The target is a bacterial BrnT family toxin: MMNKLLLQLNELIEFDSQKRFQTLLERGLDFARAGEIFSGTIHTSPDLRQSYGESRFITLGFLDGRLTVVVWTPRGSRKRIISMRNANERENKEYSQGMDRP

The starting antibody Fv, numbered sequentially along each chain: VH: EVQLVQSGAEVKKPGESLKISCKGSGYRFSLSTIGWVRQMPGKGLEWMGMINLLFDTTRYSPSFQGQVTISADKSITTAYLQWSSLKASDTAMYYCARGKYNDPVAIVDPWGQGTLVTVSS VL: DIVMTQTPLSSPVTLGQPASISCRSSQSRDDEEIILSFSWLQQRPGQPPRLLIYKTSTRFSGVPDRFSGSGAGTDFTLKISRVEAEDVGVYYCMQNLQVPHTFGGGTKVEIK

The predicted pose of the binder on its target:
């Protein structure tokens, strides 16, 4: 059951292999594990930073208990991972306080 | 209840500045987006732009880029739409709307009640 | 930019009879994702727009089941099975997949 779920999640994720290895090397974050992030509690919003010629989204979710920021773009039913990083202190604070609410 | 409450109607002259507001309540303001929509008299809806409140980023429709400024003050859960120099063609009803995203689906609700802006010489 | 084209422009309907509104999105590379980010709005006279249908076919909370949405590819339809007096207003389709977000031109539903 676990292996089948992970395979299904991986079928929904794509990425550039060189970007994956670079991000893993520099940040310890693996694009191939993005499915784990999307299967948990997430918060997604449009990436408004630039005009990219494509729709991009920013998702906050957890990988190994750490809040992770994932930039991605749709490719049919799949998500193409553009970048991953750990959330900074301000993002962690705002996200945590958002859970406490109203 | 989740609400967006907009500032009241405005009557202005061409060349004047204006800043209208959209106050959110009943939800986590900073984990959403606020979009602004224009409706000219007797016309349809036009998307003007939006602000992503978590990342403090904005984007404008090309038709409105450089024409308005979208901003927010999260401490008072309020978004703003601002003109530095109004034109008569800015006469319209202006709506704000909350975007709540559930990967990748966006739910655009609620809408504010609207702010009528009348610009006449 | 994704262009949303609505037809008809006006739909006069006898009370209790069905109404059908069409919306076509311009071609984008990711037509399947438009289905996920496609919505219908209702604007009653003198009121702000309100969400009726999101994700092409999911009714929003409090929307009567006489409203239904469907779509495939770039072609989307809103149906009102039995029009009531309170359904008078203008209906807009909307996509929020790509920035800028875009609306259809609107369809006025009125009782004849």

Every structure and every effect on binding described here is a computational prediction, not a measurement.

Does heavy p.Asp103Ser + light p.Glu33Arg enhance affinity over the starting template? Heavy Asp103 forms a salt bridge with target Lys79, while light Glu33 lies against target Pro74 and hydrogen-bonds to the backbone of Arg75 and Gly76.

Prediction: No, affinity is comparable, and the template stays. Ser103 only grazes the target and Arg33 makes no lasting contact, suggesting that the original interactions are dispensable.

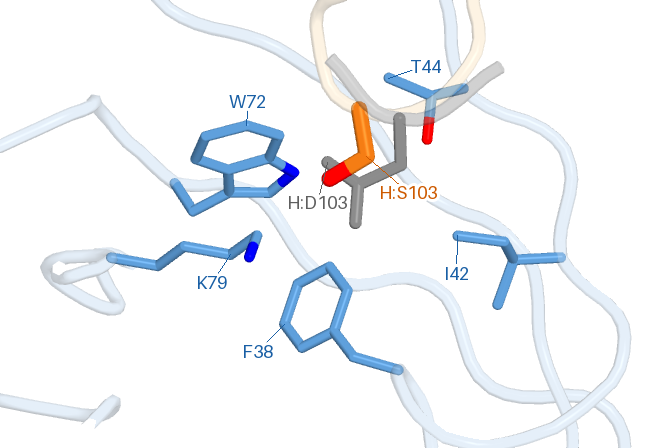
Heavy p.Asp103Ser near target Trp72 and Lys79, with the old side chain gray, the new orange and target residues blue. Dashes in these pictures mark polar contacts in a single prediction; a bond that most other predictions lack is treated as absent in the text.

Does heavy p.Asn52Leu gain or lose affinity? In CDR-H2, Asn52 hydrogen-bonds to target Ser45 and the Pro46 backbone, and touches Leu48.

Prediction: It loses a great deal, and the complex cannot be modelled reliably. Leucine is similar in size but lacks the amide, so the missing hydrogen bonds are the likely cause.

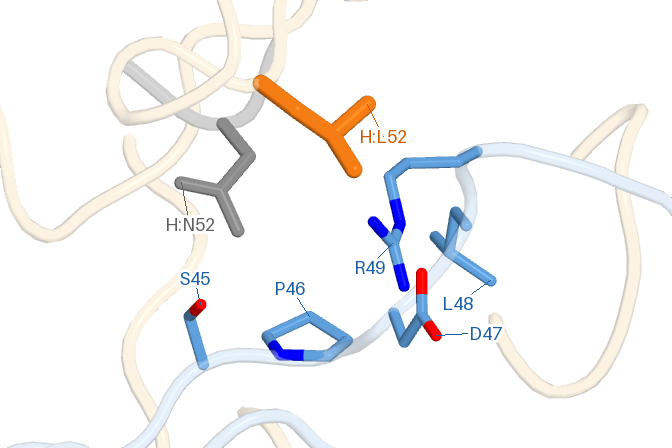
Heavy p.Asn52Leu beside target Ser45, Pro46 and Leu48.

What does heavy p.Leu31Ile + p.Phe55Leu do to affinity? Leu31 touches target His43 and Tyr95, its backbone hydrogen-bonding to His43. Phe55 rests on target Ile58 and Leu60.

Prediction: It reduces it sharply, leaving no dependable binding geometry. Both replacements remain hydrophobic, so shape probably matters at one or both sites.

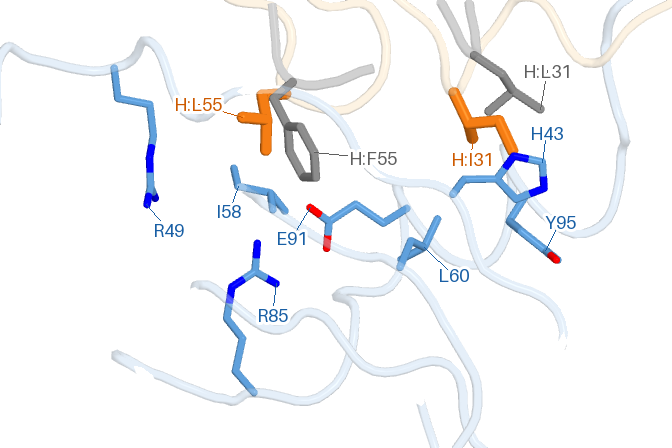
Heavy p.Leu31Ile + p.Phe55Leu with target His43, Ile58, Leu60 and Tyr95.

Does heavy p.Leu54Gln + p.Thr57Ile improve on the template? Leu54 contacts target Leu60 and Glu94, with a backbone hydrogen bond to Arg90. Thr57 touches target Leu48.

Prediction: No, affinity is greatly diminished, and the antibody's placement is uncertain. Added polarity at 54 or bulk at 57 could be responsible.

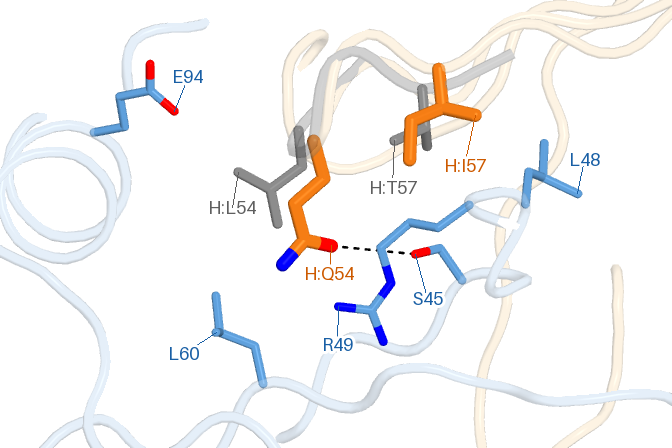
Heavy p.Leu54Gln + p.Thr57Ile with target Leu48, Leu60 and Glu94.

Is affinity gained or lost with heavy p.Ser30Ala + p.Asp103Gly? Ser30 has no stable contact, and Asp103, in CDR-H3, pairs with target Lys79.

Prediction: It is gained, and this variant becomes the template. Ala30 brushes target Glu94, and Gly103 brushes target Thr44, Phe57 and Trp72. These faint contacts do not explain the gain, though glycine might help the loop settle.

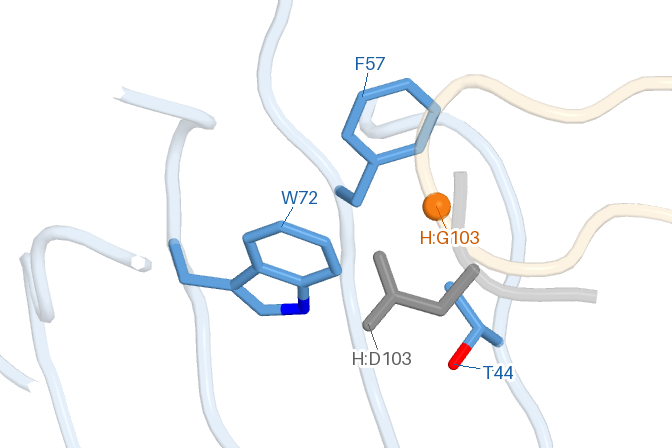
Heavy p.Asp103Gly near target Thr44, Phe57 and Trp72, with the old binder laid onto the new pose.

How does heavy p.Phe29Ser + p.Pro104Gly affect affinity? Phe29 has no persistent target contact, while Pro104 sits against target Phe57.

Prediction: It reduces it. Ser29 stays unengaged and Gly104 only skims target Trp72. Losing proline's packing and rigidity may hurt, as may removing any internal support from phenylalanine.

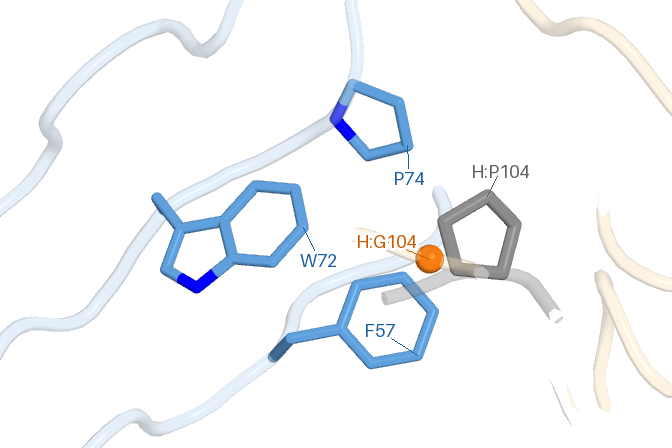
Heavy p.Pro104Gly with target Phe57, Trp72 and Pro74.

Does the heavy p.Asn52Pro + p.Thr58Leu variant show enhanced affinity? Asn52 hydrogen-bonds to target Ser45 and Pro46, whereas Thr58 scarcely reaches target Leu48.

Prediction: No, diminished. Pro52 touches target Leu48 without those bonds, Leu58 stays peripheral, and heavy Arg59 releases target Gln50 and Ser51. The missing amide is again a plausible cause.

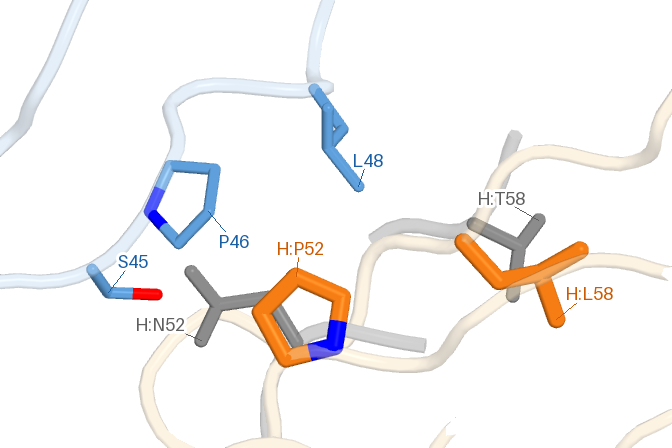
Heavy p.Asn52Pro + p.Thr58Leu with target Ser45, Pro46 and Leu48.

Does heavy p.Thr57Leu lose or gain affinity? Thr57 leans on Leu48 in a target loop.

Prediction: It loses affinity. Leu57 reaches target Leu48 and Arg49, and heavy Phe55 picks up target Val69, but light Leu97 leaves target Phe57. The larger side chain may disturb the fit elsewhere.

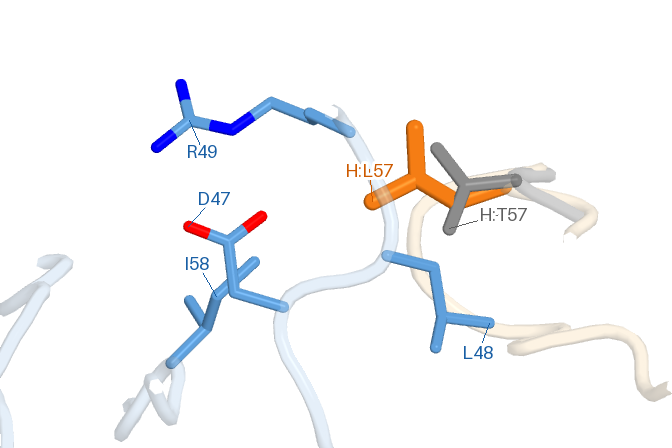
Heavy p.Thr57Leu beside target Leu48 and Arg49.

What does light p.Glu33Leu do to affinity? In CDR-L1, Glu33 touches target Pro74 and hydrogen-bonds to the Gly76 backbone.

Prediction: It leaves it about the same, and the template stays. Leu33 keeps the Pro74 contact without the hydrogen bond, which therefore seems to contribute little.

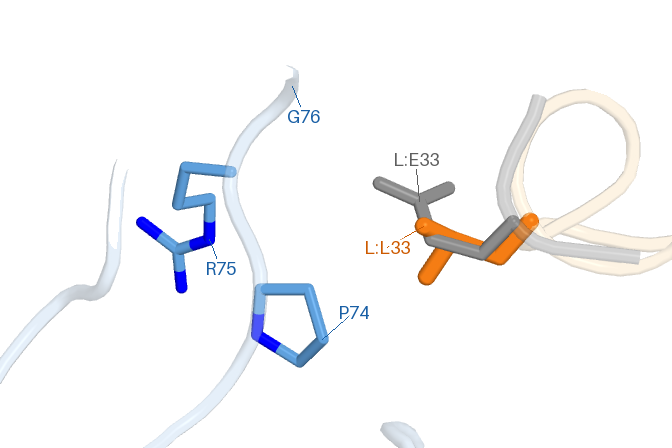
Light p.Glu33Leu with target Pro74, Arg75 and Gly76.

Is affinity enhanced by heavy p.Arg28Tyr? In CDR-H1, Arg28 hydrogen-bonds to the backbone of target Tyr95 and Gln97 and lies against Gly98 and Met99.

Prediction: Yes, enhanced, making this the template. Tyr28 hydrogen-bonds to target Glu94 and Gln97 and contacts Gly98 and Arg101, while heavy Leu31 gains target Glu94 and Met99. A ring tipped with a hydroxyl probably suits this helical surface by combining packing with polar bonding.

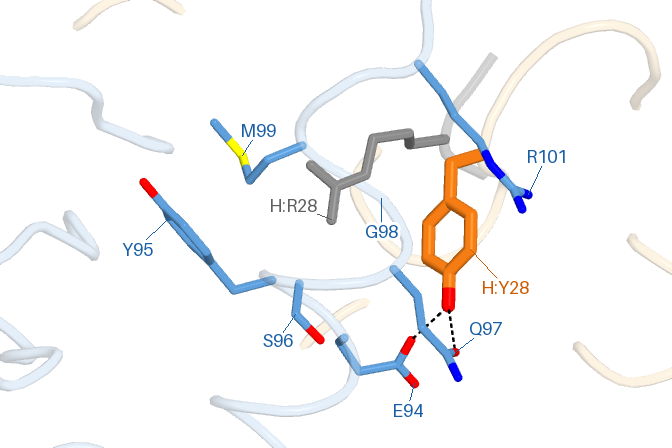
Heavy p.Arg28Tyr with target Glu94, Gln97, Gly98 and Arg101.

Does heavy p.Phe55Tyr + p.Tyr101Phe bring a gain or a loss? Phe55 now rests on target Ile58, and Tyr101 on target Pro46.

Prediction: It gains affinity, and both replacements enter the template. Tyr55 keeps target Ile58 and adds a hydrogen bond to Glu91, while Phe101 retains target Pro46. The new bond is a plausible contributor, but neither replacement is tested alone.

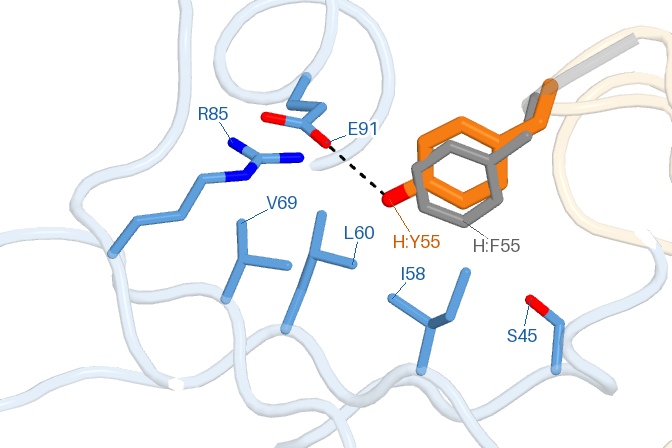
Heavy p.Phe55Tyr with target Ile58, Leu60 and Glu91.

What happens to affinity with heavy p.Tyr28Glu + p.Gly103Val? Tyr28 hydrogen-bonds to target Glu94 and Gln97, and Gly103 lightly touches target Thr44, Phe57 and Trp72.

Prediction: It falls steeply, with no trustworthy bound structure. Glu28 may repel target Glu94, and valine may crowd or stiffen CDR-H3.

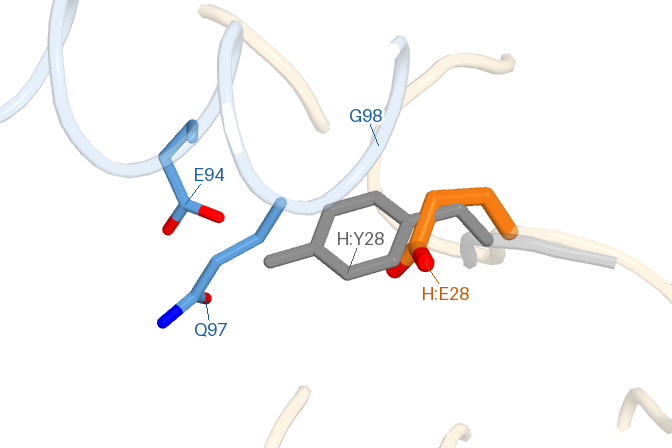
Heavy p.Tyr28Glu, laid onto the earlier design's pose, near target Glu94, Gln97 and Gly98.

Does heavy p.Leu31Ser + p.Asn52Ile enhance affinity? Leu31 contacts target His43, Glu94, Gly98 and Met99, and Asn52 bonds to the target strand at Ser45 and Pro46.

Prediction: No, it is greatly diminished, and the antibody shifts position. Ser31 keeps only target Met99, and Ile52 meets target Leu48 and Arg49. Lost packing and strand hydrogen bonds probably outweigh the new contacts made by heavy Arg59.

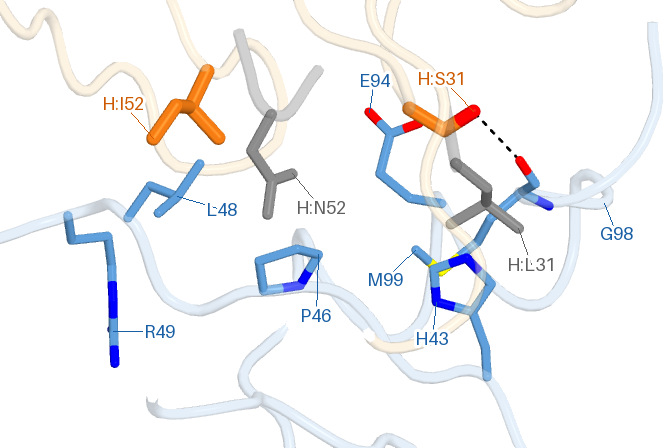
Heavy p.Leu31Ser + p.Asn52Ile with target His43, Pro46, Leu48 and Met99.

Is affinity lost or gained with heavy p.Tyr28Ser + p.Leu54Val? Tyr28 engages target Glu94, Gln97 and Gly98, and Leu54 also touches target Glu94.

Prediction: Affinity drops. Val54 contacts target Tyr95 and bonds through its backbone to Arg90, but Ser28 holds no contact and heavy Leu31 loses target Glu94 and Met99. Serine is probably too short, though valine may share the blame.

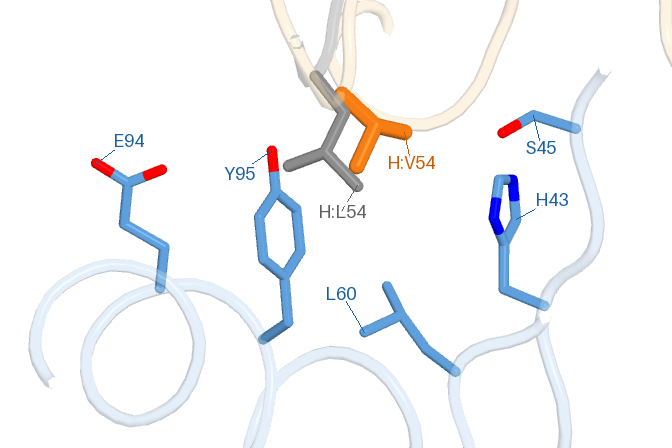
Heavy p.Leu54Val with target Leu60, Glu94 and Tyr95.

How does light p.Glu33Asp change affinity? Glu33 still meets target Pro74 and hydrogen-bonds to the Gly76 backbone.

Prediction: It leaves it essentially alone, and the template stays. Asp33 preserves both interactions, so the shorter acid apparently reaches far enough.

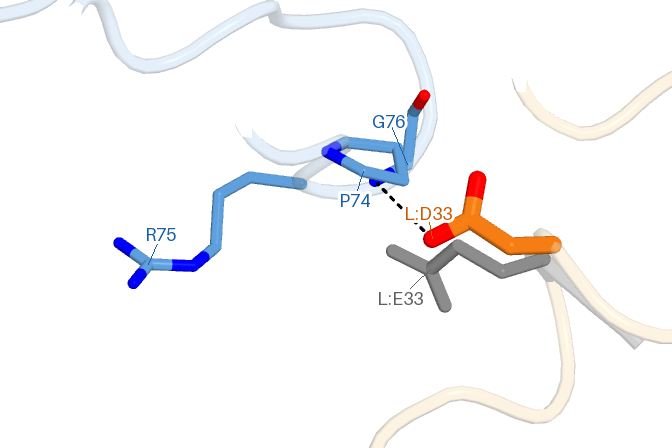
Light p.Glu33Asp with target Pro74, Arg75 and Gly76.

The best design carries heavy p.Arg28Tyr + p.Ser30Ala + p.Phe55Tyr + p.Tyr101Phe + p.Asp103Gly and is predicted to bind far better than the start, with a confidently modelled interface: VH: EVQLVQSGAEVKKPGESLKISCKGSGYYFALSTIGWVRQMPGKGLEWMGMINLLYDTTRYSPSFQGQVTISADKSITTAYLQWSSLKASDTAMYYCARGKFNGPVAIVDPWGQGTLVTVSS VL: DIVMTQTPLSSPVTLGQPASISCRSSQSRDDEEIILSFSWLQQRPGQPPRLLIYKTSTRFSGVPDRFSGSGAGTDFTLKISRVEAEDVGVYYCMQNLQVPHTFGGGTKVEIK

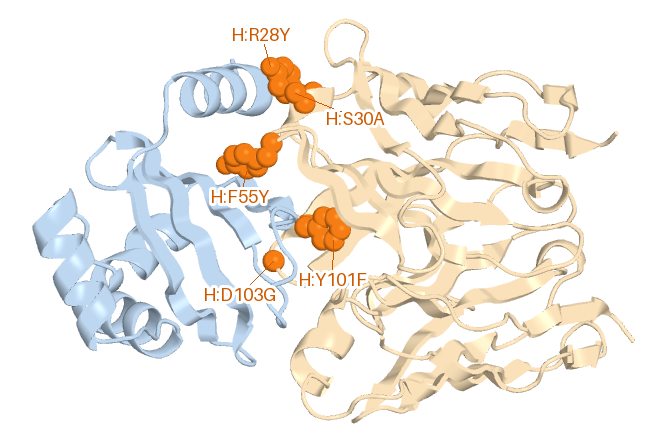
The final complex, with the target pale blue, the binder pale orange and side chains that differ from the start as orange spheres.

The predictions favor a heavy chain that grips both the target strand from His43 to Pro46 and the helical surface from Glu91 to Met99. Single replacements give the clearest preferences: asparagine at heavy 52 to hydrogen-bond to the strand, tyrosine at heavy 28 for target Glu94 and Gln97, and compact threonine over leucine at heavy 57.

Paired replacements suggest, less firmly, leucines at heavy 31 and 54 for packing, tyrosine at 55 to span target Ile58 and Glu91, an aromatic ring at 101 against target Pro46, a small residue at 103 and proline at 104. Light 33 is tolerant, and the salt bridge to target Lys79 appears unnecessary. The predictions disfavor nonpolar replacements at heavy 52 and, with the caution due to paired changes, short or acidic residues at heavy 28 and smaller side chains at heavy 31, 54 and 55.